User: Which surface of the target does this nanobody cover? The target is the Trp operon repressor from Xanthomonadales.

Target sequence: MEHLAALDSPEEIRWLLEQLLTDRELHDIGDRLHIYSLLVSGEYSQRAIAQLAKVSISKVERGASNARSPKVRAYFRKHFPA

Starting nanobody: QVQLQESGGGLVQAGGSLRLSCAASRSLFGLIIMNWYRQPPGMQRELVATISHRDVPTYADSVKGRFTISRDRARNTVYLQMNSLKPEDTGVYYCNAIDLLLSLLGAENYWGQGTQVTVSS

The predicted pose of the binder on its target:
Amino acid sequence: MEHLAALDSPEEIRWLLEQLLTDRELHDIGDRLHIYSLLVSGEYSQRAIAQLAKVSISKVERGASNARSPKVRAYFRKHFPA
Amino acid sequence: QVQLQESGGGLVQAGGSLRLSCAASRSLFGLIIMNWYRQPPGMQRELVATISHRDVPTYADSVKGRFTISRDRARNTVYLQMNSLKPEDTGVYYCNAIDLLLSLLGAENYWGQGTQVTVSS
């Protein structure tokens, strides 16, 4: 993370991640980010999120458990505003 | 900077069809969610359709079965096929892109300028 934080712009960080990760890894990260964005919106049940994001309920439950942390929840709410 | 440009709007009779296109000025490959919103006259903007970063579509209840969202990643274009149009579908249609990684890093969403769709009875 410190190396990534030294980059000049968010677009350079995105580019670097796309060079370092496989397509499968990127899609898995996307799934987790999508789940967090839906969780912090407050609009959906966990079951609805699993259906919308086409992920297992276990992945949604793990994301919801992590989002019980006020720091995690505040971070994603800031970066994925409704 | 990414620019989104909608096209394909116009005037159509009830029961007719339109196909909206949203072309991106740069590649939106990767973890990009694409949305279509509409703003009916005198009302707030509402979500119509979404295509996830895995190309999974979802729709507002009011358009299910009539509208189809799709993405051509090679052409950096998202489409909204609108069939069986009704007067209540009238409004300005906006394309929206959410880059999940850039959003996490503080970058804002991308919006198009909008295209007018008018459905007459």
């Amino acid at each position: 993370m410190e190396h990534l934080a030294a980059l000049d712009s968010p677009e350079e960080i995105r580019w670097l991640l796309e060079q370092l990760l496989t397509d499968r890894e990127l899609h898995d990260i996307g799934d987790r980010l999508h789940i967090y964005s839906l969780l912090v919106s407050g609009e959906y049940s966990q079951r609805a999120i699993a259906q919308l994001a086409k992920v297992s309920i276990s992945k949604v439950e793990r994301g919801a458990s992590n989002a019980r942390s006020p720091k995690v929840r505040a971070y994603f709410r800031k970066h994925f505003p409704a | 900077q990414v620019q989104l440009q909608e096209s394909g709007g116009g005037l159509v009779q009830a029961g007719g069809s339109l196909r909206l296109s949203c072309a991106a000025s740069r590649s939106l490959f990767g973890l990009i969610i694409m949305n279509w919103y509409r703003q009916p006259p005198g009302m707030q903007r509402e979500l119509v359709a979404t295509i996830s970063h895995r190309d999974v579509p979802t729709y507002a209840d009011s358009v299910k079965g009539r509208f189809t969202i799709s993405r051509d990643r090679a052409r950096n274009t998202v489409y909204l096929q609108m069939n069986s149009l009704k007067p209540e579908d009238t409004g300005v249609y906006y394309c929206n892109a959410i880059d999940l990684l850039l959003s996490l890093l503080g970058a804002e969403n991308y919006w198009g300028q909008g295209t007018q769709v008018t459905v007459s009875s």

Expert: It covers a mostly helical surface that mixes hydrophobic and charged side chains. All structures and binding effects here are model predictions, not experimental findings. Numbering runs sequentially along each chain, without an antibody scheme.

User: What does changing the binder's Leu31 to Gln, Leu104 to Gln and Tyr110 to Trp do to affinity?

Expert: It reduces predicted affinity, leaving no reliable pose. In the starting design, Leu31 in CDR1 touches target Leu26 and Gly30, while Leu104 in CDR3 nestles among target Leu33, Tyr75, Phe76 and Phe80. Polar glutamines probably suit these greasy spots poorly. Tyr110 has no steady contact to lose.

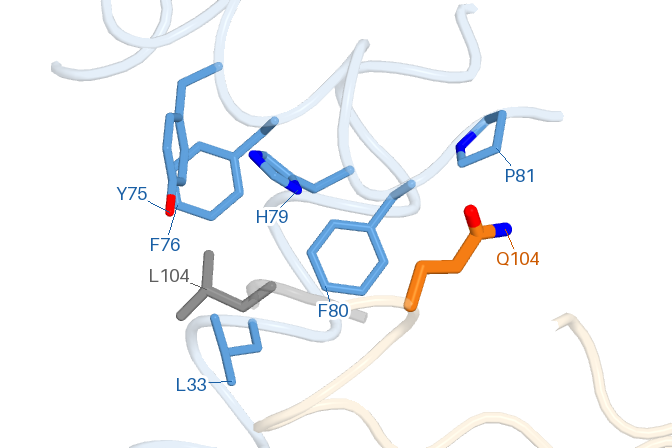
Leu104 to Gln overlaid on the earlier pose near target Leu33, Tyr75 and Phe80, with the old side chain gray, the new orange and target residues blue. Each close-up shows one of several predicted models, with close polar atoms joined by dashes; the discussion ignores those that don't recur across predictions.

User: With Asp99 to Asn, Leu102 to His and Ser103 to Arg, does the binder hold on more firmly?

Expert: No, less firmly in the prediction, and its placement is uncertain. Neutral asparagine cannot keep Asp99's salt bridge to target Arg14, and histidine is more polar than the leucine lying against target Pro10, Glu11 and Arg14. Either could matter, so Arg103 cannot be judged separately.

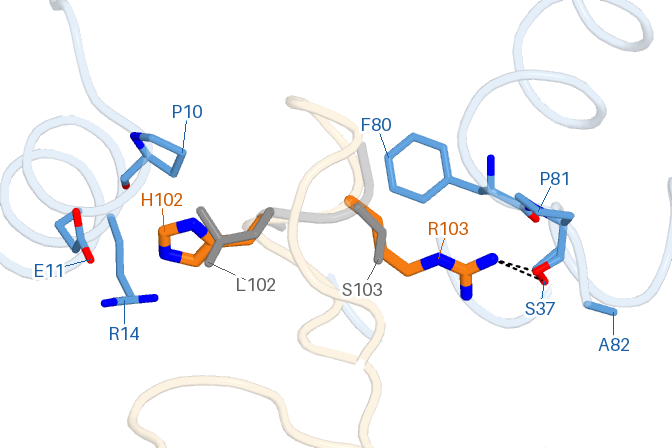
Ser103 to Arg and Leu102 to His, with target Pro10, Glu11, Arg14 and Phe80.

User: Does a variant with Arg54 to Tyr, Ser103 to Tyr and Leu104 to Ile lose grip?

Expert: Yes, its predicted grip loosens, with no dependable pose. Tyrosine cannot replace the salt bridges from Arg54 in CDR2 to target Asp28 and Asp31. Isoleucine also branches closer to the backbone than leucine, which may fit the target's aromatic cluster less well.

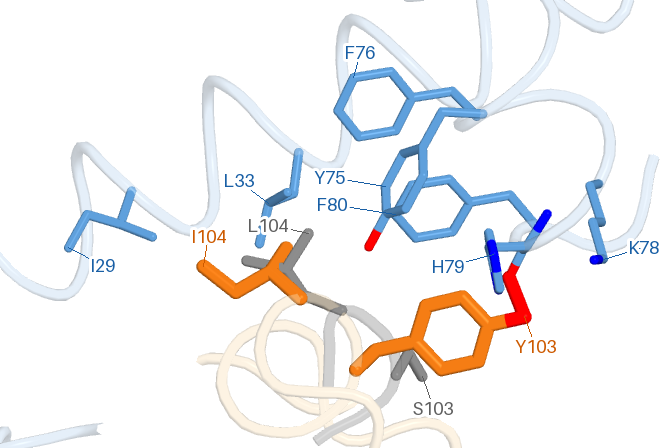
Leu104 to Ile and Ser103 to Tyr, with target Tyr75, Phe76, His79 and Phe80.

User: Do Leu31 to Ser, His53 to Tyr and Asp99 to Ala make a better binder?

Expert: No, a worse one by prediction, with no clear docking position. His53 hydrogen-bonds to the side chain and backbone of target Asp31, an arrangement the longer tyrosine may not reproduce. Serine offers target Leu26 less surface, and alanine cannot pair with target Arg14.

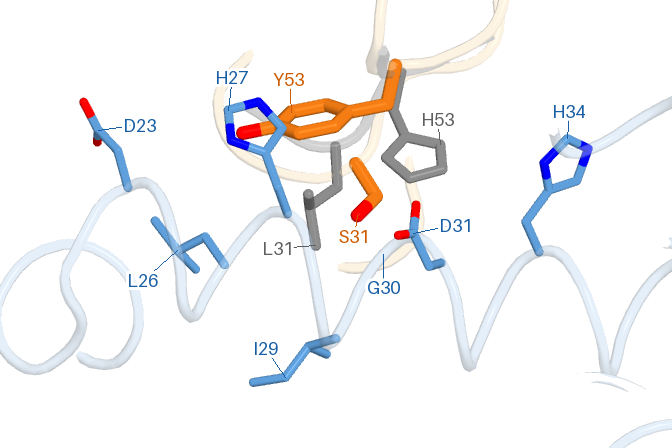
His53 to Tyr and Leu31 to Ser overlaid on the earlier pose, near target Leu26, Gly30 and Asp31.

User: How do Ile33 to Leu, Leu101 to Tyr and Leu104 to Trp affect affinity?

Expert: Predicted affinity falls, and the pose is unresolved. The binder's Ile33 rests on target His34, Leu101 on target Arg14, and Leu104 in the aromatic cluster. Two larger rings together may crowd the interface, though no clash is established.

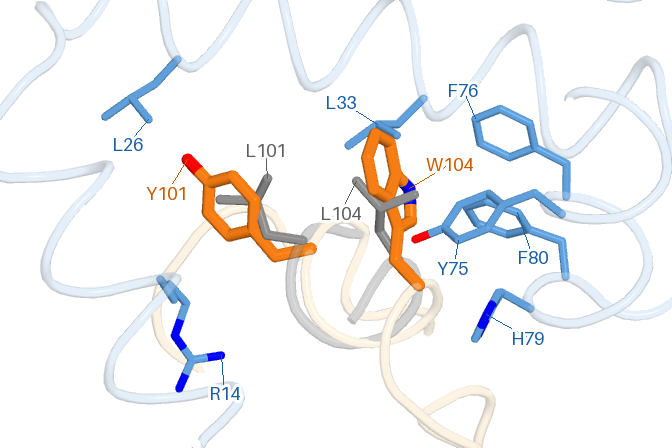
Leu104 to Trp and Leu101 to Tyr, with target Arg14, Leu33, Tyr75 and Phe80.

User: Is the hold firmer with Ile33 to Lys, Thr58 to Tyr and Leu102 to His?

Expert: No, it is predicted to be weaker, without a trustworthy pose. Lysine puts a charge where isoleucine meets target His34, and tyrosine adds bulk where Thr58 meets target Leu52. His102 appears in another weaker variant, but again not alone.

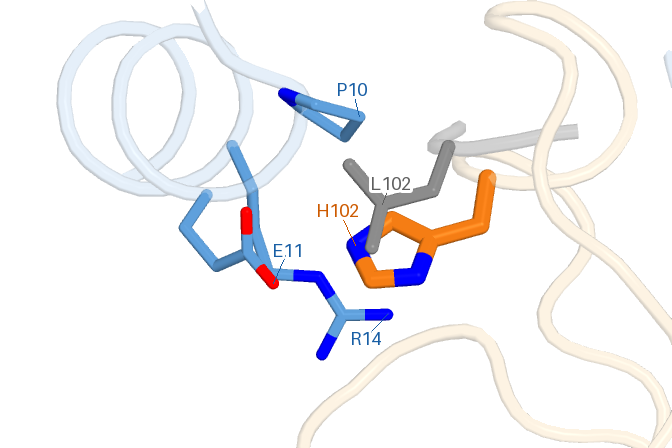
Leu102 to His, with target Pro10, Glu11 and Arg14.

User: Does the grip loosen with Ile33 to Val, Leu100 to Val and Leu102 to Val?

Expert: Yes, the modelled grip loosens and no pose is convincing. Each substitution keeps hydrophobic character but shortens the side chain. Leu100 spans target Gly30, Leu33, His34 and Phe80, so reach may matter as well as greasiness.

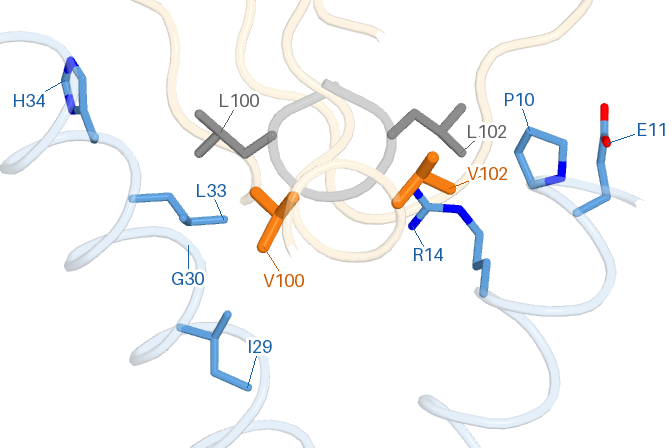
Leu100 to Val and Leu102 to Val, with target Pro10, Arg14, Leu33 and His34.

User: Is the binder better with Ser52 to Val, Asp99 to Met and Tyr110 to Phe?

Expert: No, it is predicted to be worse, with uncertain placement. Ser52 only grazes target His34, and Tyr110 makes no lasting contact. Losing Asp99's charge beside target Arg14 is the likeliest cause, though it is not isolated.

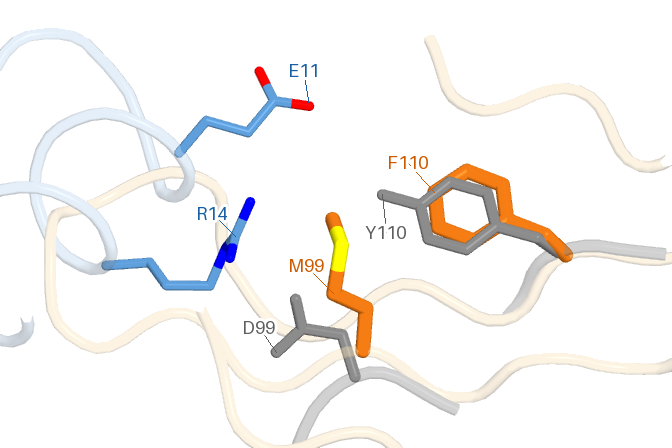
Asp99 to Met and Tyr110 to Phe overlaid on the earlier pose, near target Glu11 and Arg14.

User: What happens to affinity with Leu100 to Glu, Ser103 to Lys and Leu105 to Ile?

Expert: It drops in the prediction, and the binder finds no settled pose. Glutamate brings a charge to Leu100's largely hydrophobic site, where shedding water is probably costly. Isoleucine also reshapes the side chain facing target Pro10 and Ile13.

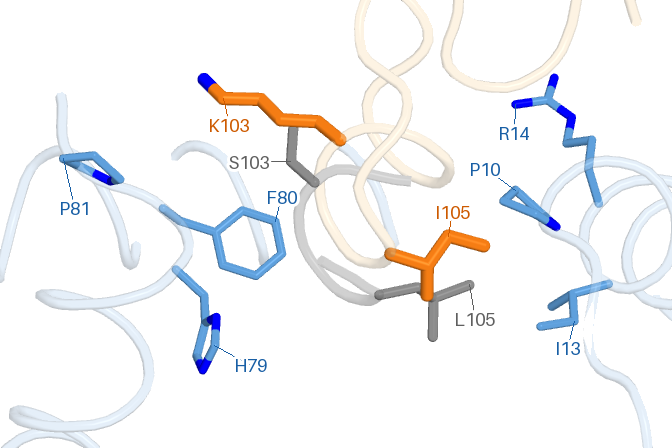
Leu105 to Ile and Ser103 to Lys, with target Pro10, Ile13, His79 and Phe80.

User: Do Asp99 to Trp, Leu100 to Met and Leu104 to Phe give a firmer hold?

Expert: No, the computed hold is less firm and the pose doubtful. Methionine and phenylalanine remain hydrophobic, but tryptophan replaces the salt bridge to target Arg14 with a bulky neutral ring. That could mask whatever the other substitutions do.

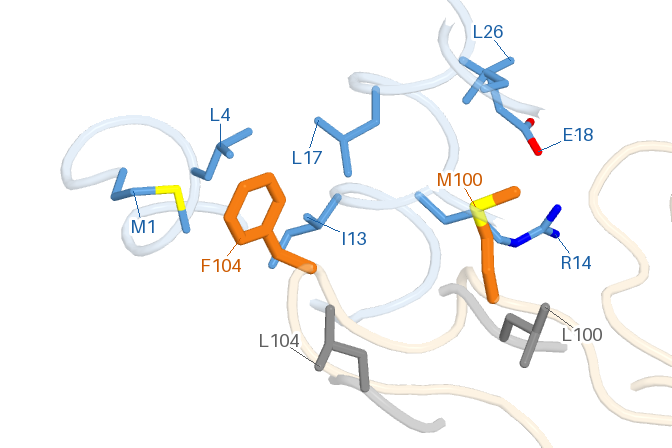
Leu104 to Phe and Leu100 to Met overlaid on the earlier pose, with target Ile13, Arg14, Leu17 and Leu26.

User: Does the binder lose grip with Ser103 to Arg, Leu104 to Phe and Ala107 to Gly?

Expert: No, its predicted grip tightens greatly, and this variant becomes the working design. Ser103 meets target His79 through its own backbone and touches target Phe80; arginine lies against both and hydrogen-bonds to His79's backbone. Phe104 keeps leucine's hydrophobic neighbors and its backbone bond to target Tyr75, though not the one to His79. Its ring plausibly fills the aromatic cluster better. Gly107 just brushes target Pro10.

Elsewhere, Leu101 gains target Leu17 and Phe29 gains target Glu18 and Leu26, while Thr58 leaves target Leu52. Arg103 and Phe104 each appear in a weaker variant lacking Asp99, so context seems to matter, and no single substitution earns the credit.

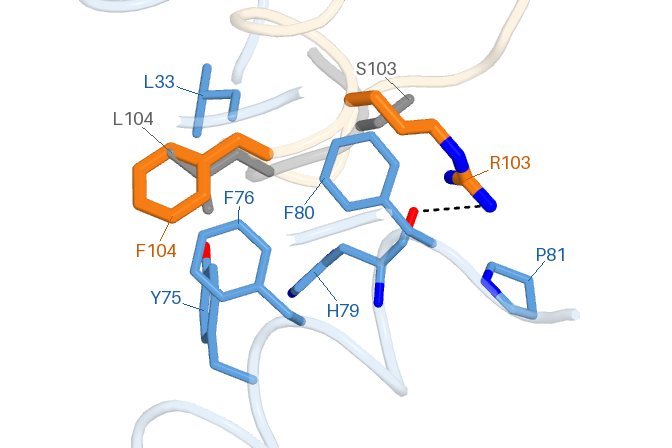
Leu104 to Phe and Ser103 to Arg, with target Leu33, Tyr75, Phe76, His79 and Phe80.

User: Does adding Gly30 to Ile, Ile32 to Thr and Asn109 to Asp make a better binder?

Expert: Yes, the prediction improves, and all three carry into the working design. The binder's Gly30 hardly reaches target His27, whereas isoleucine lies against target Asp23, Leu26 and His27, although Phe29 loses its new contacts. Positions 32 and 109 have no steady contact before or after, so the added CDR1 packing is a plausible but unproven explanation.

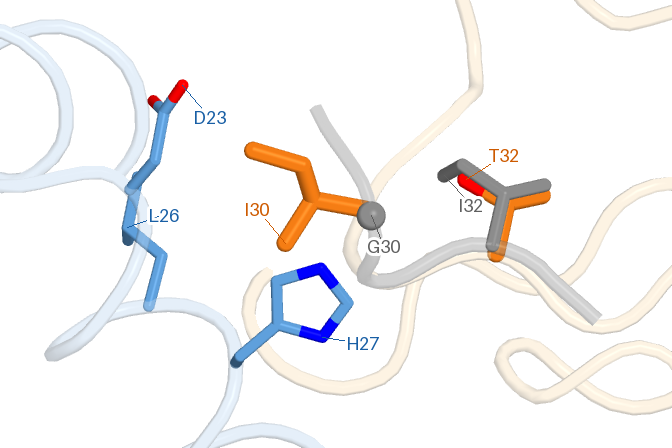
Gly30 to Ile and Ile32 to Thr, with target Asp23, Leu26 and His27.

User: What do Ile33 to Glu, His53 to Gln and Arg54 to Pro do to affinity?

Expert: They reduce predicted affinity sharply. Glu33 loses contact with target His34, Gln53 loses the hydrogen bonds to target Asp31, and Pro54 loses the salt bridge to that same aspartate. Leu100 also leaves target Gly30. CDR2 now only skims the surface, suggesting that Asp31 is an important anchor.

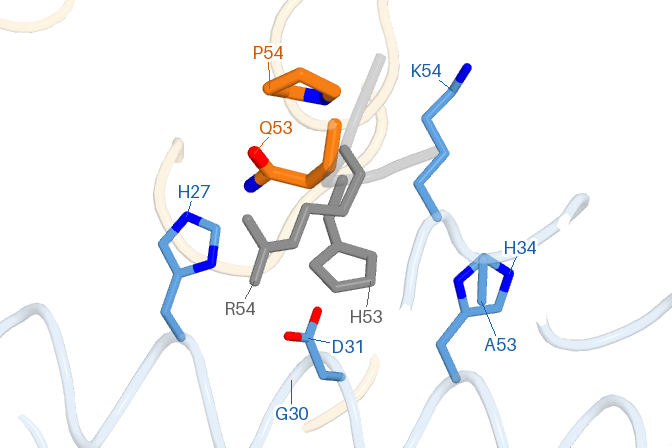
His53 to Gln and Arg54 to Pro, with target His27, Asp31, His34 and Lys54.

User: With Asp99 to Tyr, Leu101 to Val and Phe104 to His, is the hold firmer?

Expert: No, it is predicted to be far weaker, with no credible pose. The salt bridge to target Arg14 is impossible, and valine has less reach toward Leu101's partners, target Arg14, Leu17 and Leu33. Histidine keeps a ring at 104, but one probably too polar for the cluster.

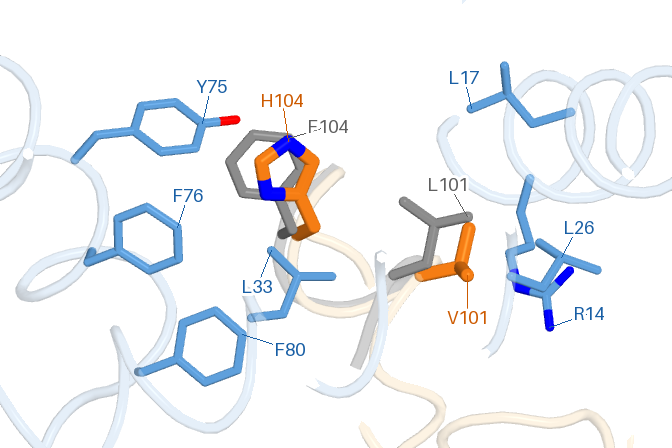
Phe104 to His and Leu101 to Val overlaid on the earlier pose, near target Leu17, Leu33, Tyr75 and Phe80.

User: Do Arg54 to Lys, Leu102 to Trp and Leu105 to Ala cost the binder grip?

Expert: Yes, its modelled grip loosens greatly and the pose shifts. Lysine keeps the salt bridge to target Asp31, but Trp102 leaves target Pro10 and Glu11, and Ala105 leaves target Pro10, Ile13 and Arg14. Ile30 also loses target Asp23 and His27. New CDR1 contacts near target Glu18 apparently cannot make up for these losses.

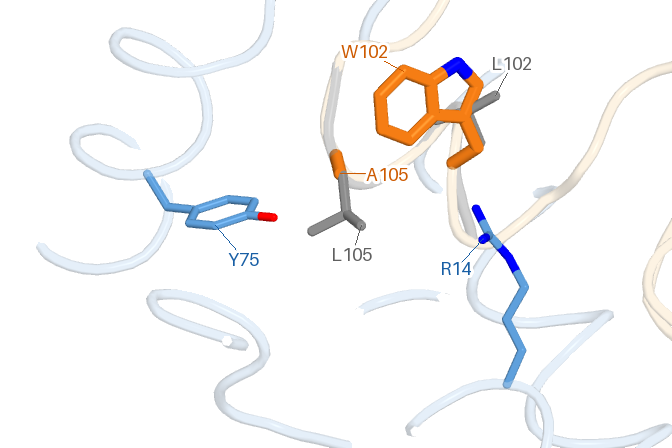
Leu105 to Ala and Leu102 to Trp, with the old binder overlaid on the new pose near target Arg14 and Tyr75.

User: Do Arg54 to Asp, Leu102 to Asp and Gly106 to Thr improve the binder?

Expert: No, it is predicted to be much worse, and its placement is unclear. Asp54 would face target Asp31, and Asp102 target Glu11, so like charges probably repel at both sites. Threonine adds bulk where Gly106 skims target Pro10 and His79.

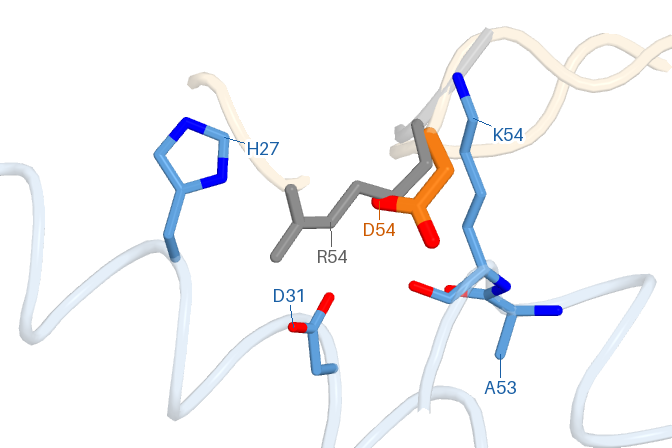
Arg54 to Asp overlaid on the earlier pose, near target His27, Asp31 and Lys54.

User: How does affinity respond to Ile30 to Pro, Leu31 to Gly and Leu102 to Val?

Expert: Predicted affinity falls steeply. Pro30 retains target Leu26 and His27 but loses Asp23, and Gly31 gives up target Leu26. Val102 still meets target Pro10 and Glu11 and adds Arg14, while Leu100 and Leu105 lose contacts and Phe29 and His53 gain some. Thinner CDR1 packing may contribute, but the contacts do not fully explain so large a drop.

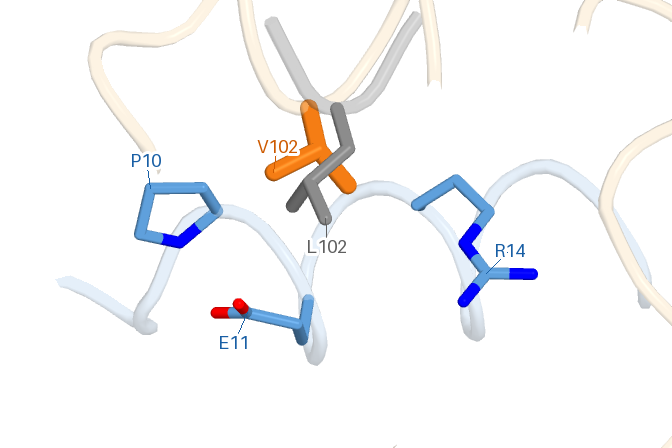
Leu102 to Val, with target Pro10, Glu11 and Arg14.

User: Does the binder hold more firmly with Arg26 to Gln, Ile33 to Leu and Leu105 to Gln?

Expert: No, far less firmly in the prediction. Position 26 stays clear of the target, and the binder's Leu33 keeps target His34. Gln105, however, gives up leucine's packing on target Pro10, Ile13 and Arg14, only grazing Ile13 and Phe80. Ile30 and His53 also lose contacts, while Phe29 and Leu31 gain some. As with alanine, losing hydrophobic bulk at 105 may unsettle the wider interface.

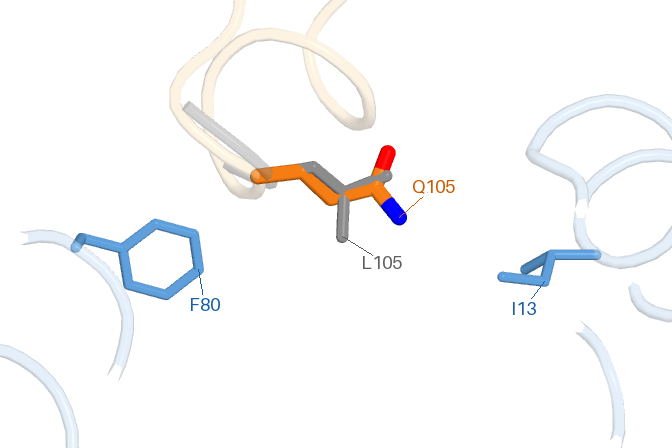
Leu105 to Gln, with the old binder overlaid on the new pose near target Ile13 and Phe80.

User: Which design is best overall, and what does this target want from a binder?

Expert: The best is the working design carrying Gly30 to Ile, Ile32 to Thr, Ser103 to Arg, Leu104 to Phe, Ala107 to Gly and Asn109 to Asp. It is predicted to bind far better than the start, with moderate confidence in its interface.

Final nanobody: QVQLQESGGGLVQAGGSLRLSCAASRSLFILTIMNWYRQPPGMQRELVATISHRDVPTYADSVKGRFTISRDRARNTVYLQMNSLKPEDTGVYYCNAIDLLLRFLGGEDYWGQGTQVTVSS

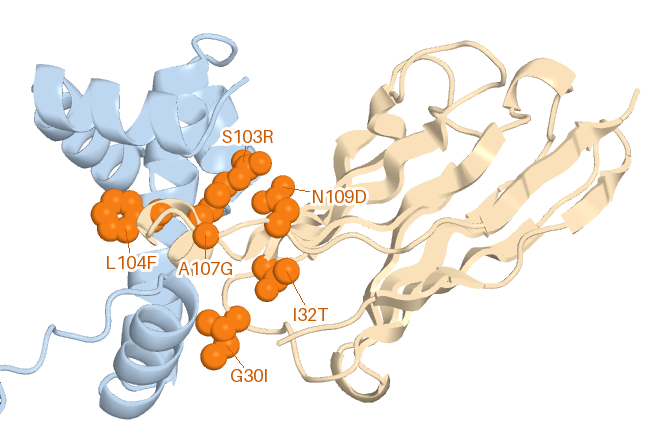
The whole final complex, with the target pale blue, the binder pale orange and side chains that differ from the start as orange spheres.

The predictions favor a hydrophobic CDR3: Phe104 among target Leu33, Tyr75, Phe76 and Phe80, Leu100 and Leu101 around target Leu33, and Leu102 and Leu105 by target Pro10. Arg103 lies alongside, on target His79 and Phe80. In CDR1, they favor aliphatic side chains, with Ile30 and Leu31 on target Leu26 and Ile33 on target His34.

They also favor two polar anchors: acidic Asp99 against target Arg14, and hydrogen-bonding His53 with basic Arg54 against target Asp31. They disfavor removing those pairings, placing acids beside the target's acids, and shrinking the hydrophobic contacts or making them polar. Since every variant changes several residues, these preferences are inferences from combinations.